The target is a muconolactone isomerase domain-containing protein from Corynebacterium.

Target sequence: MSNPYLVIIRATTPDDMDPEVRADLLQRTRDMLPAGFYQVVGQRSVAGILETEDIDAWVAQLPLAPWAEVEVTALRQR

Starting antibody Fv, with heavy chain (HC) and light chain (LC) each numbered sequentially: VH: QVQLVQSGAEVKKPGSSVKVSCKASGGSISKHFISWVRQAPGQGLEWMGGILQALGFTNYAQKFQGRVTITADESTSTAYMELSSLRSEDTAVYYCARLDLKGLGFGFWGQGTLVTVSS VL: DIQMTQSPSSLSASVGDRVTITCRASQSVSSYLNWYQQKPGKAPKLLIYAASRLQSGVPSRFSGSGSGTDFTLTISSLQPEDFATYYCQQSYAFPFTFGQGTKVEIK

The two are predicted to dock like this:
């Protein structure tokens, strides 16, 4: 059973990471995001609604996961 | 230059647990992605999981999920791998390794810790 | 999980020979493919990262090529110290996975 979550993903990559590796991790992470994610204005983060059966597994599979802060808030239909 | 020094060999009985340590000399452990990789006698390499403690990230290979716990202690620059409910097929050399961010290869490895599980 | 398959499983070669080892991924790993050398009783040693980049301190007779699913490690002129087991490993997606290894033996 899938549940909806508000998800905010902030990149926390260190300065000594190879720029090409960083860019690729960011792009591959964006490619996993469903439609409807937005760039948060003025921040190194994206936000959107994710529906999944296992939010912890989904977060752990993100290419950027080791170098990201991920905030998750469970939602329900109003 | 960073060296990863692991705890010594262990002999364990089936059903028990083992905790192997991996200390970084000359550098921080918590700010790097530290993985554990094992190798059974005469067999290949098997990634078990890893930790980036400073950023609160852990990931375990599904085969070990529920039996393995990987932790780190920033104050002692030491990572740990604990494997529970040991079986004879867990007999292996256990390595810690540090991921290099230049191209995501493991450039630094511990010397390995032999864990023998026998009745 | 991304499966990594090496070929051959073992080979015999003489000093001075050109040796080629291949690695195939079950799905694309882009260029996130590493090669390691392991001698008996020793930890693996990184030779090649990002498919083709030579690790510091590794002799230039080692080279890597490929992208996507098909990768090759080449030793241009085998030396006595190169008799070892070689592993490929992908770092594209968790869980990271290794090939089964290729043992290079003296002929």
């Amino acid at each position: 059973m899938s549940n909806p979550y508000l998800v905010i993903i902030r990149a926390t990559t260190p300065d000594d990471m190879d720029p090409e590796v960083r860019a690729d991790l960011l792009q591959r992470t964006r490619d996993m995001l469903p439609a409807g994610f937005y760039q948060v204005v003025g921040q190194r983060s994206v936000a959107g609604i994710l529906e999944t059966e296992d939010i912890d597994a989904w977060v752990a599979q993100l290419p950027l996961a080791p170098w990201a802060e991920v905030e998750v808030t469970a939602l329900r239909q109003r | 230059q960073v060296q990863l020094v692991q705890s010594g060999a262990e002999v364990k009985k089936p059903g028990s647990s083992v905790k192997v340590s991996c200390k970084a000399s000359g550098g921080s452990i918590s700010k790097h992605f530290i993985s554990w990789v094992r190798q059974a006698p005469g067999q290949g390499l098997e990634w078990m999981g890893g930790i980036l403690q400073a950023l609160g990230f852990t990931n375990y290979a599904q085969k070990f999920q529920g039996r393995v716990t990987i932790t780190a202690d920033e104050s002692t620059s030491t990572a740990y791998m604990e494997l529970s409910s040991l079986r004879s097929e867990d007999t292996a050399v256990y390595y810690c390794a540090r991921l290099d961010l230049k191209g995501l290869g493991f450039g630094f490895w511990g010397q390995g810790t032999l864990v023998t599980v026998s009745s | 999980d991304i499966q990594m398959t090496q070929s051959p499983s073992s080979l015999s070669a003489s000093v001075g020979d050109r040796v080629t080892i291949t690695c195939r991924a079950s799905q694309s790993v882009s260029s996130y493919l590493n090669w390691y050398q392991q001698k008996p009783g020793k930890a693996p040693k990184l030779l090649i990262y990002a498919a083709s980049r030579l690790q510091s301190g590794v002799p230039s007779r080692f080279s890597g090529s490929g992208s996507g699913t098909d990768f090759t490690l080449t030793i241009s002129s085998l030396q006595p110290e190169d008799f070892a087991t070689y592993y490929c490993q992908q770092s594209y997606a968790f869980p990271f996975t290794f090939g089964q290894g290729t043992k290079v033996e003296i002929k």

All structures and binding effects described here are computed predictions, and none has been measured.

What does HC L104F do to the starting design? It is predicted to weaken binding. HC Leu104, in CDR-H3, rests against Val21 on a target helix. With phenylalanine there, the complex cannot be modelled reliably, so a poor fit for the rigid ring is only an inference. The starting design remains the parent for the next step.

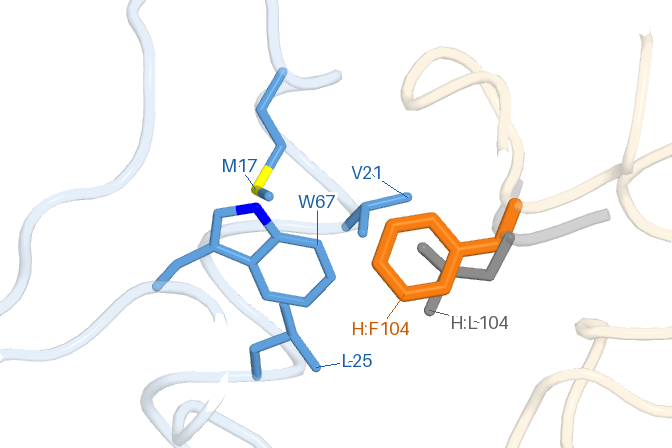
HC L104F is shown with the old side chain in gray, the new one in orange, and target Met17, Val21, Leu25 and Trp67 in blue. These views use one predicted model apiece and draw its polar contacts as dashes; some don't hold up in repeat predictions, and the text doesn't count them.

How does LC Y32H fare? It scores below the parent and is dropped. LC Tyr32, in CDR-L1, lies against target Asp24 and hydrogen-bonds to it. Histidine can also donate a hydrogen bond but may be too short to do so here, though the variant's placement is too uncertain to tell.

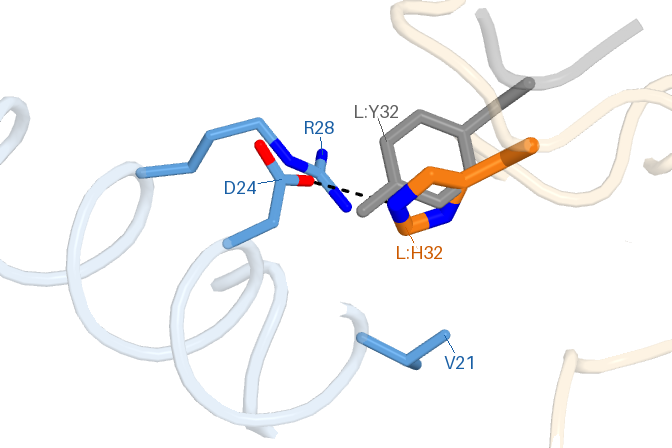
LC Y32H is shown with target Val21, Asp24 and Arg28.

What about HC L104V? This change is predicted to be very damaging, and leucine stays. No dependable binding geometry emerges. Valine is shorter and branches next to the backbone, so it may fail to reproduce leucine's contact with target Val21.

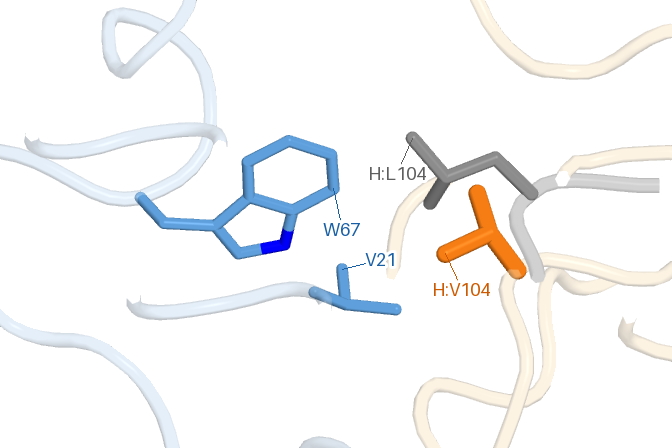
HC L104V is shown with target Val21 and Trp67.

What comes of HC L52N? It is predicted to strengthen binding greatly, and this design becomes the parent. HC Leu52, in CDR-H2, made nonpolar contact with Pro66 and Trp67 in a target loop. Asparagine instead hydrogen-bonds to the backbone of Pro66, whose carbonyl is a natural partner for an amide donor.

Other contacts appear too: HC Leu55 meets target Ala68, HC Phe57 meets Ala60, and HC Leu101 meets Asp16. The directional bond may help seat the surrounding loops.

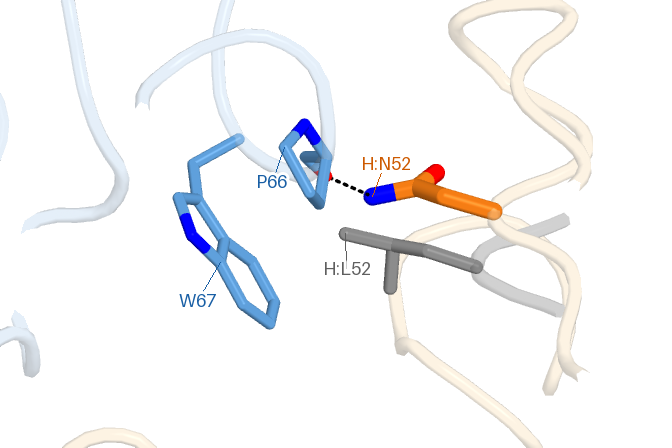
HC L52N is shown with target Pro66 and Trp67.

How does HC L101Q + LC Y92E compare? The pair scores far below the parent and is discarded. HC Leu101, in CDR-H3, touches target Pro14, Asp16, Met17 and Trp67, and forms a backbone-to-backbone hydrogen bond with Asp18. LC Tyr92, in CDR-L3, lies against target Arg28, with a backbone hydrogen bond as well.

Glutamate might seem a good match for arginine, but both changes replace packing surfaces with strongly polar groups. The variant has no trustworthy pose, and neither change can be blamed alone.

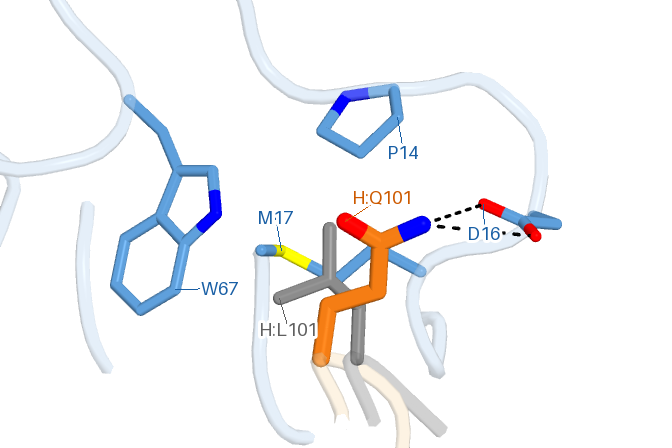
HC L101Q is shown with target Pro14, Asp16, Met17 and Trp67.

What happens with HC L99W? It is predicted to weaken binding sharply and is not kept. HC Leu99, in CDR-H3, contacts target Trp67. A second indole ring may need more room than this spot offers, although the model is too uncertain to show a clash.

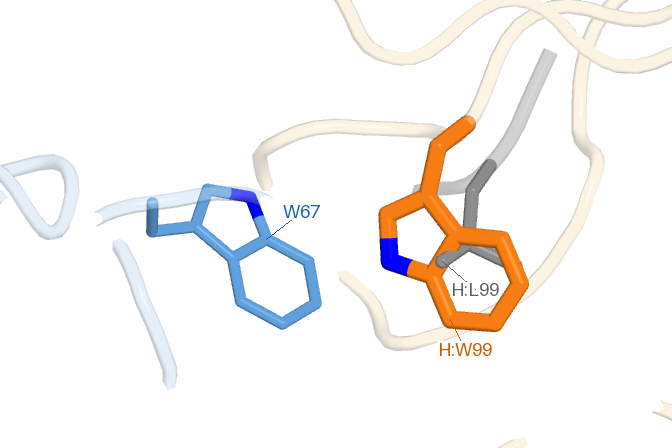
HC L99W is shown with target Trp67.

And HC L101K + HC L104I? Together they are predicted to be highly damaging, so the parent stands. In the parent, HC Leu101 covers the target patch around Met17 and Trp67, while HC Leu104 touches both Val21 and Trp67. Lysine brings a charge to largely nonpolar surroundings, and isoleucine moves the branch point toward the backbone. Either could be responsible, and no reliable pose is available to help explain the result.

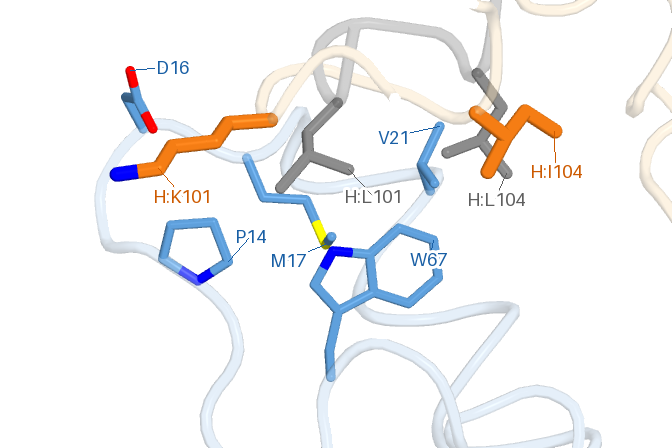
HC L101K + HC L104I is shown with target Pro14, Asp16, Met17, Val21 and Trp67.

What is the effect of HC L99A? It is predicted to be tolerated, scoring about level with the parent. Alanine still touches target Trp67, though a contact between LC Tyr32 and target Val21 disappears. Given the tryptophan result, this position seems to accept less bulk more readily than more. With no clear gain, leucine stays.

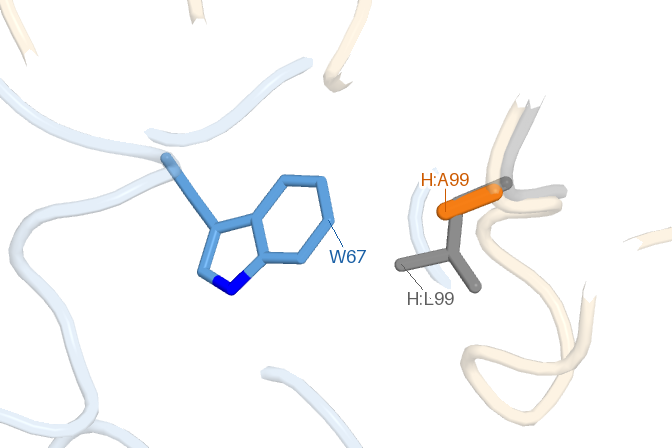
HC L99A is shown with target Trp67.

Where does HC F57L leave the design? It scores far below the parent and is set aside. HC Phe57, in CDR-H2, lies across target Ala60, Ala65 and Pro66, whereas the leucine variant cannot be placed with confidence. Aromatic faces pack well against proline, so hydrophobicity alone may not replace the broad, flat ring.

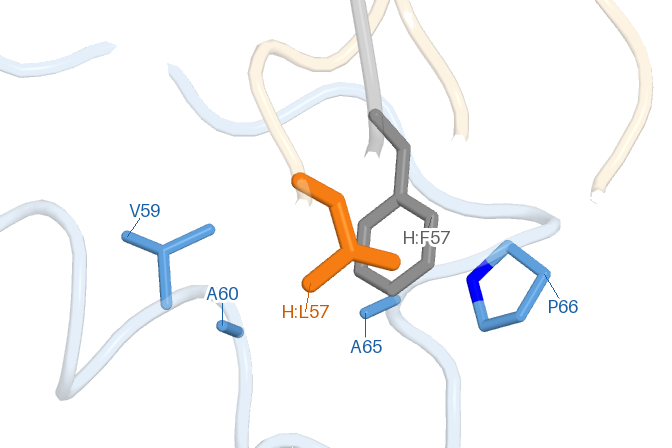
HC F57L is shown with target Val59, Ala60, Ala65 and Pro66.

What does LC F94R bring? It is predicted to be advantageous and joins HC L52N in the parent. LC Phe94, in CDR-L3, touched target Pro66. Arginine keeps that contact and adds hydrogen bonds to the backbone of target Ala60 and Leu62, while HC Asn59 loses its own bond to the Ala60 backbone. Arginine probably suits the site because its long stem can lie against proline while its tip donates to carbonyls near the end of a helix.

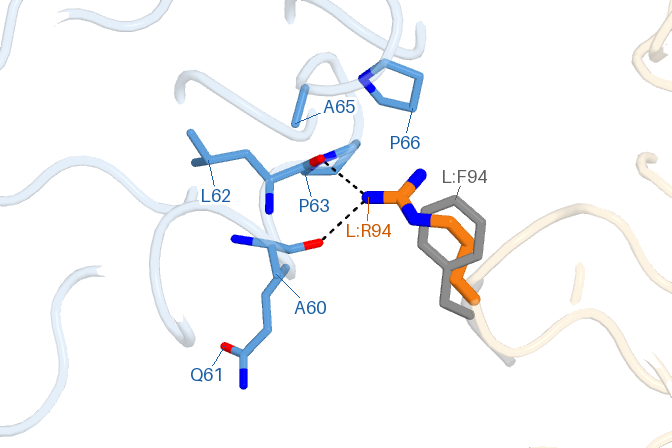
LC F94R is shown with target Ala60, Gln61, Leu62, Pro63, Ala65 and Pro66.

How does HC L104V behave in this parent? It is again predicted to weaken binding severely, and is dropped. Leucine contacts target Val21 and Trp67, while valine leaves the binding geometry unresolved. The gains elsewhere apparently do not make up for altering this side chain.

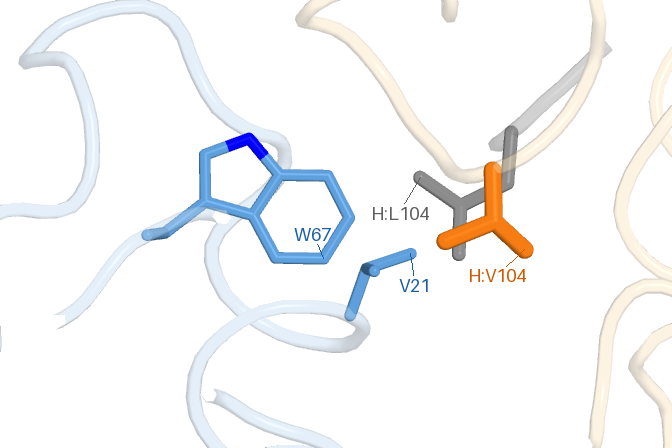
HC L104V is shown with target Val21 and Trp67.

What follows from HC L55V + LC Y92F? The pair scores above the parent, and both changes are carried forward. In CDR-H2, HC Leu55 touched target Trp67 and Ala68, and valine shifts that contact along the target strand to Ala68 and Glu69. LC Phe92 retains both the packing and the backbone hydrogen bond with target Arg28, so the tyrosine hydroxyl appears dispensable. Because the changes arrive together, neither can be credited separately.

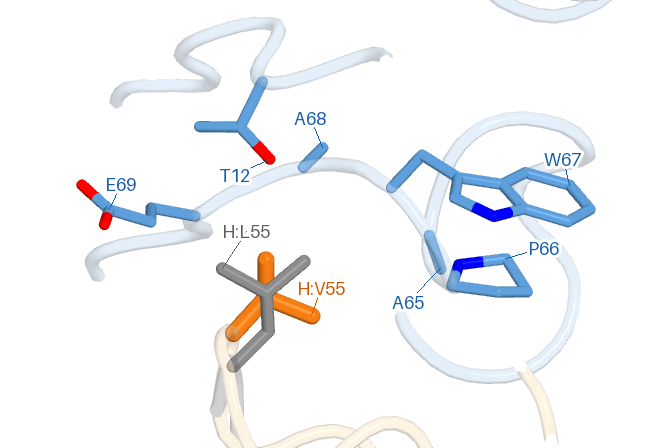
HC L55V is shown with target Thr12, Ala65, Pro66, Trp67, Ala68 and Glu69.

What does LC Y32A do? It is predicted to weaken binding, and tyrosine is retained. Alanine makes no lasting contact with the target, giving up both the hydrogen bond and the packing against Asp24. A methyl group seems too short to span the gap.

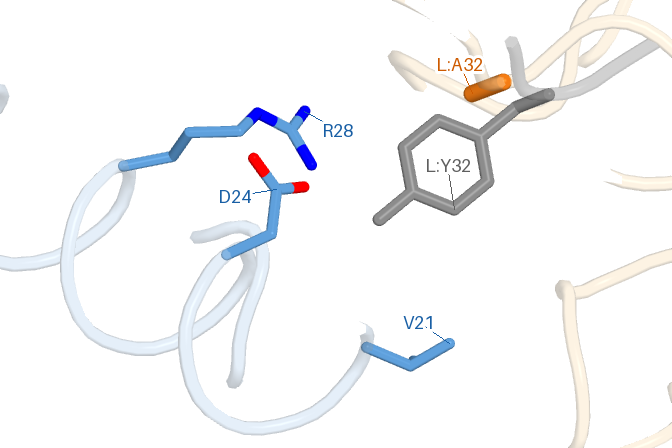
LC Y32A is shown with target Val21, Asp24 and Arg28.

How about LC Y32L? It also scores below the parent and is rejected. Leucine only grazes target Asp24 and Arg28, and its side chain cannot hydrogen-bond. Taken with histidine and alanine, this suggests that the site favors tyrosine's combination of reach, ring and hydroxyl.

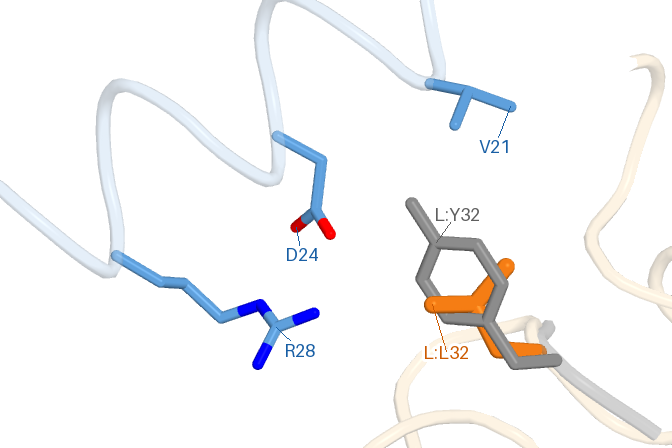
LC Y32L is shown with target Val21, Asp24 and Arg28.

What is the outcome of HC F57H + HC L104I? The combination is predicted to be very damaging and is not adopted. Yet HC His57 still touches target Ala65 and Pro66, HC Ile104 still touches Val21 and Trp67, and HC Asn59 regains its bond to the Ala60 backbone. The contacts do not explain the loss. Histidine's polarity or isoleucine's branching could matter, but this step does not separate them.

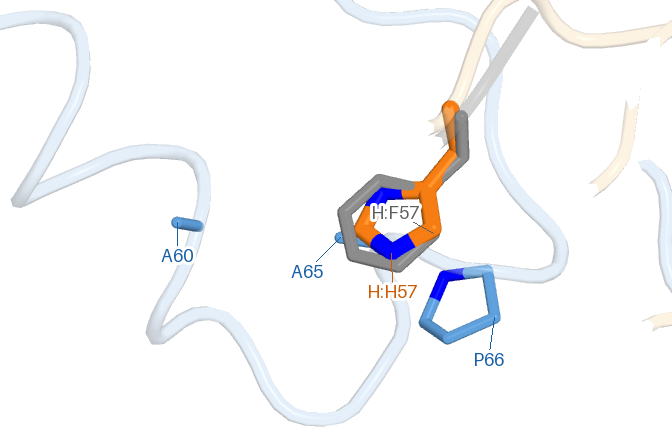
HC F57H is shown with target Ala60, Ala65 and Pro66.

How does HC L104W compare with the parent? It scores below it, so leucine remains. Tryptophan keeps the contacts with target Val21 and Trp67 and extends to Met17 and Leu25. HC Phe33 also gains contact with Trp67, and HC Val55 with Pro66. The wider footprint does not account for the result, though it may come at a cost in strain or fit.

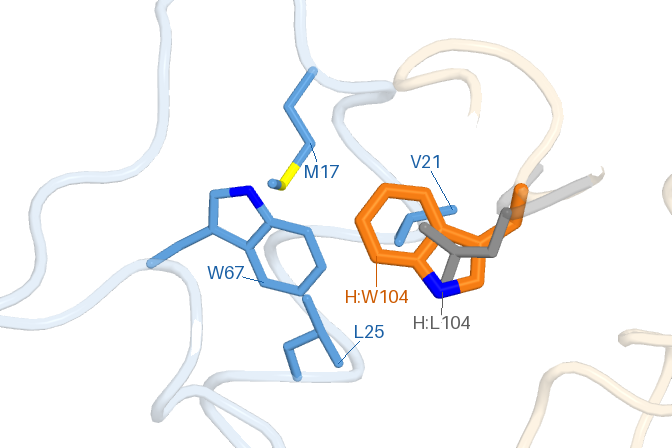
HC L104W is shown with target Met17, Val21, Leu25 and Trp67.

What happens with HC L101A? It is predicted to be tolerated, with no clear gain, and the parent is kept. Alanine still touches target Pro14 and Met17 but loses Trp67. The backbone hydrogen bond to target Asp18 passes from this position to neighboring HC Lys102, which suggests that the loop can adjust to a smaller side chain.

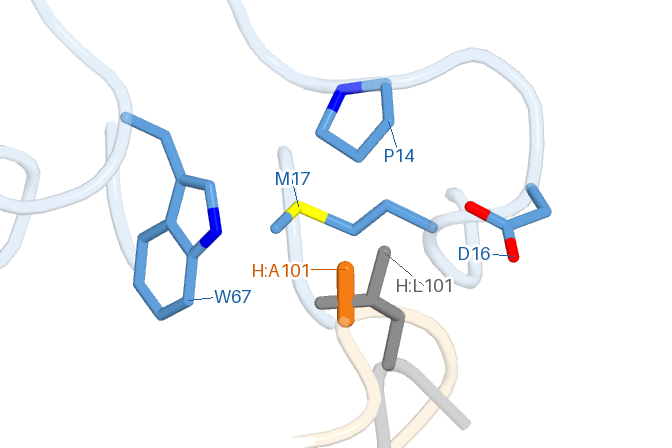
HC L101A is shown with target Pro14, Asp16, Met17 and Trp67.

Which design is best overall? It carries HC L52N + HC L55V + LC Y92F + LC F94R. It is predicted to bind far better than the starting design, and its interface is modelled with confidence.

Final sequence: VH: QVQLVQSGAEVKKPGSSVKVSCKASGGSISKHFISWVRQAPGQGLEWMGGINQAVGFTNYAQKFQGRVTITADESTSTAYMELSSLRSEDTAVYYCARLDLKGLGFGFWGQGTLVTVSS VL: DIQMTQSPSSLSASVGDRVTITCRASQSVSSYLNWYQQKPGKAPKLLIYAASRLQSGVPSRFSGSGSGTDFTLTISSLQPEDFATYYCQQSFARPFTFGQGTKVEIK

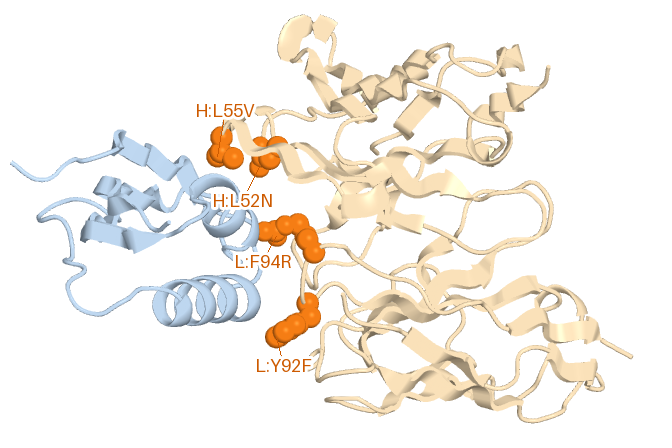
The whole final complex is shown with the target in pale blue, the binder in pale orange, and the side chains that differ from the start as orange spheres.

What, then, does this target want from a binder? The predictions favor nonpolar packing around target Pro66 and Trp67, joined by hydrogen bonds to the nearby target backbone. HC Asn52 supplies such a bond to Pro66, and LC Arg94 reaches Ala60 and Leu62. They also favor phenylalanine at HC 57 over target Ala65 and Pro66, leucine at HC 104 against Val21 and Trp67, and tyrosine at LC 32 for Asp24. HC Val55 on the target strand and LC Phe92 against Arg28 are favored as a pair, while HC 99 and HC 101 accept either leucine or alanine.

The predictions argue against tryptophan at HC 99, leucine at HC 57, smaller replacements for LC Tyr32, and valine or aromatic rings at HC 104. Glutamine or lysine at HC 101, isoleucine at HC 104, histidine at HC 57 and glutamate at LC 92 also warrant caution, although each scores poorly only as part of a pair and was never tried alone.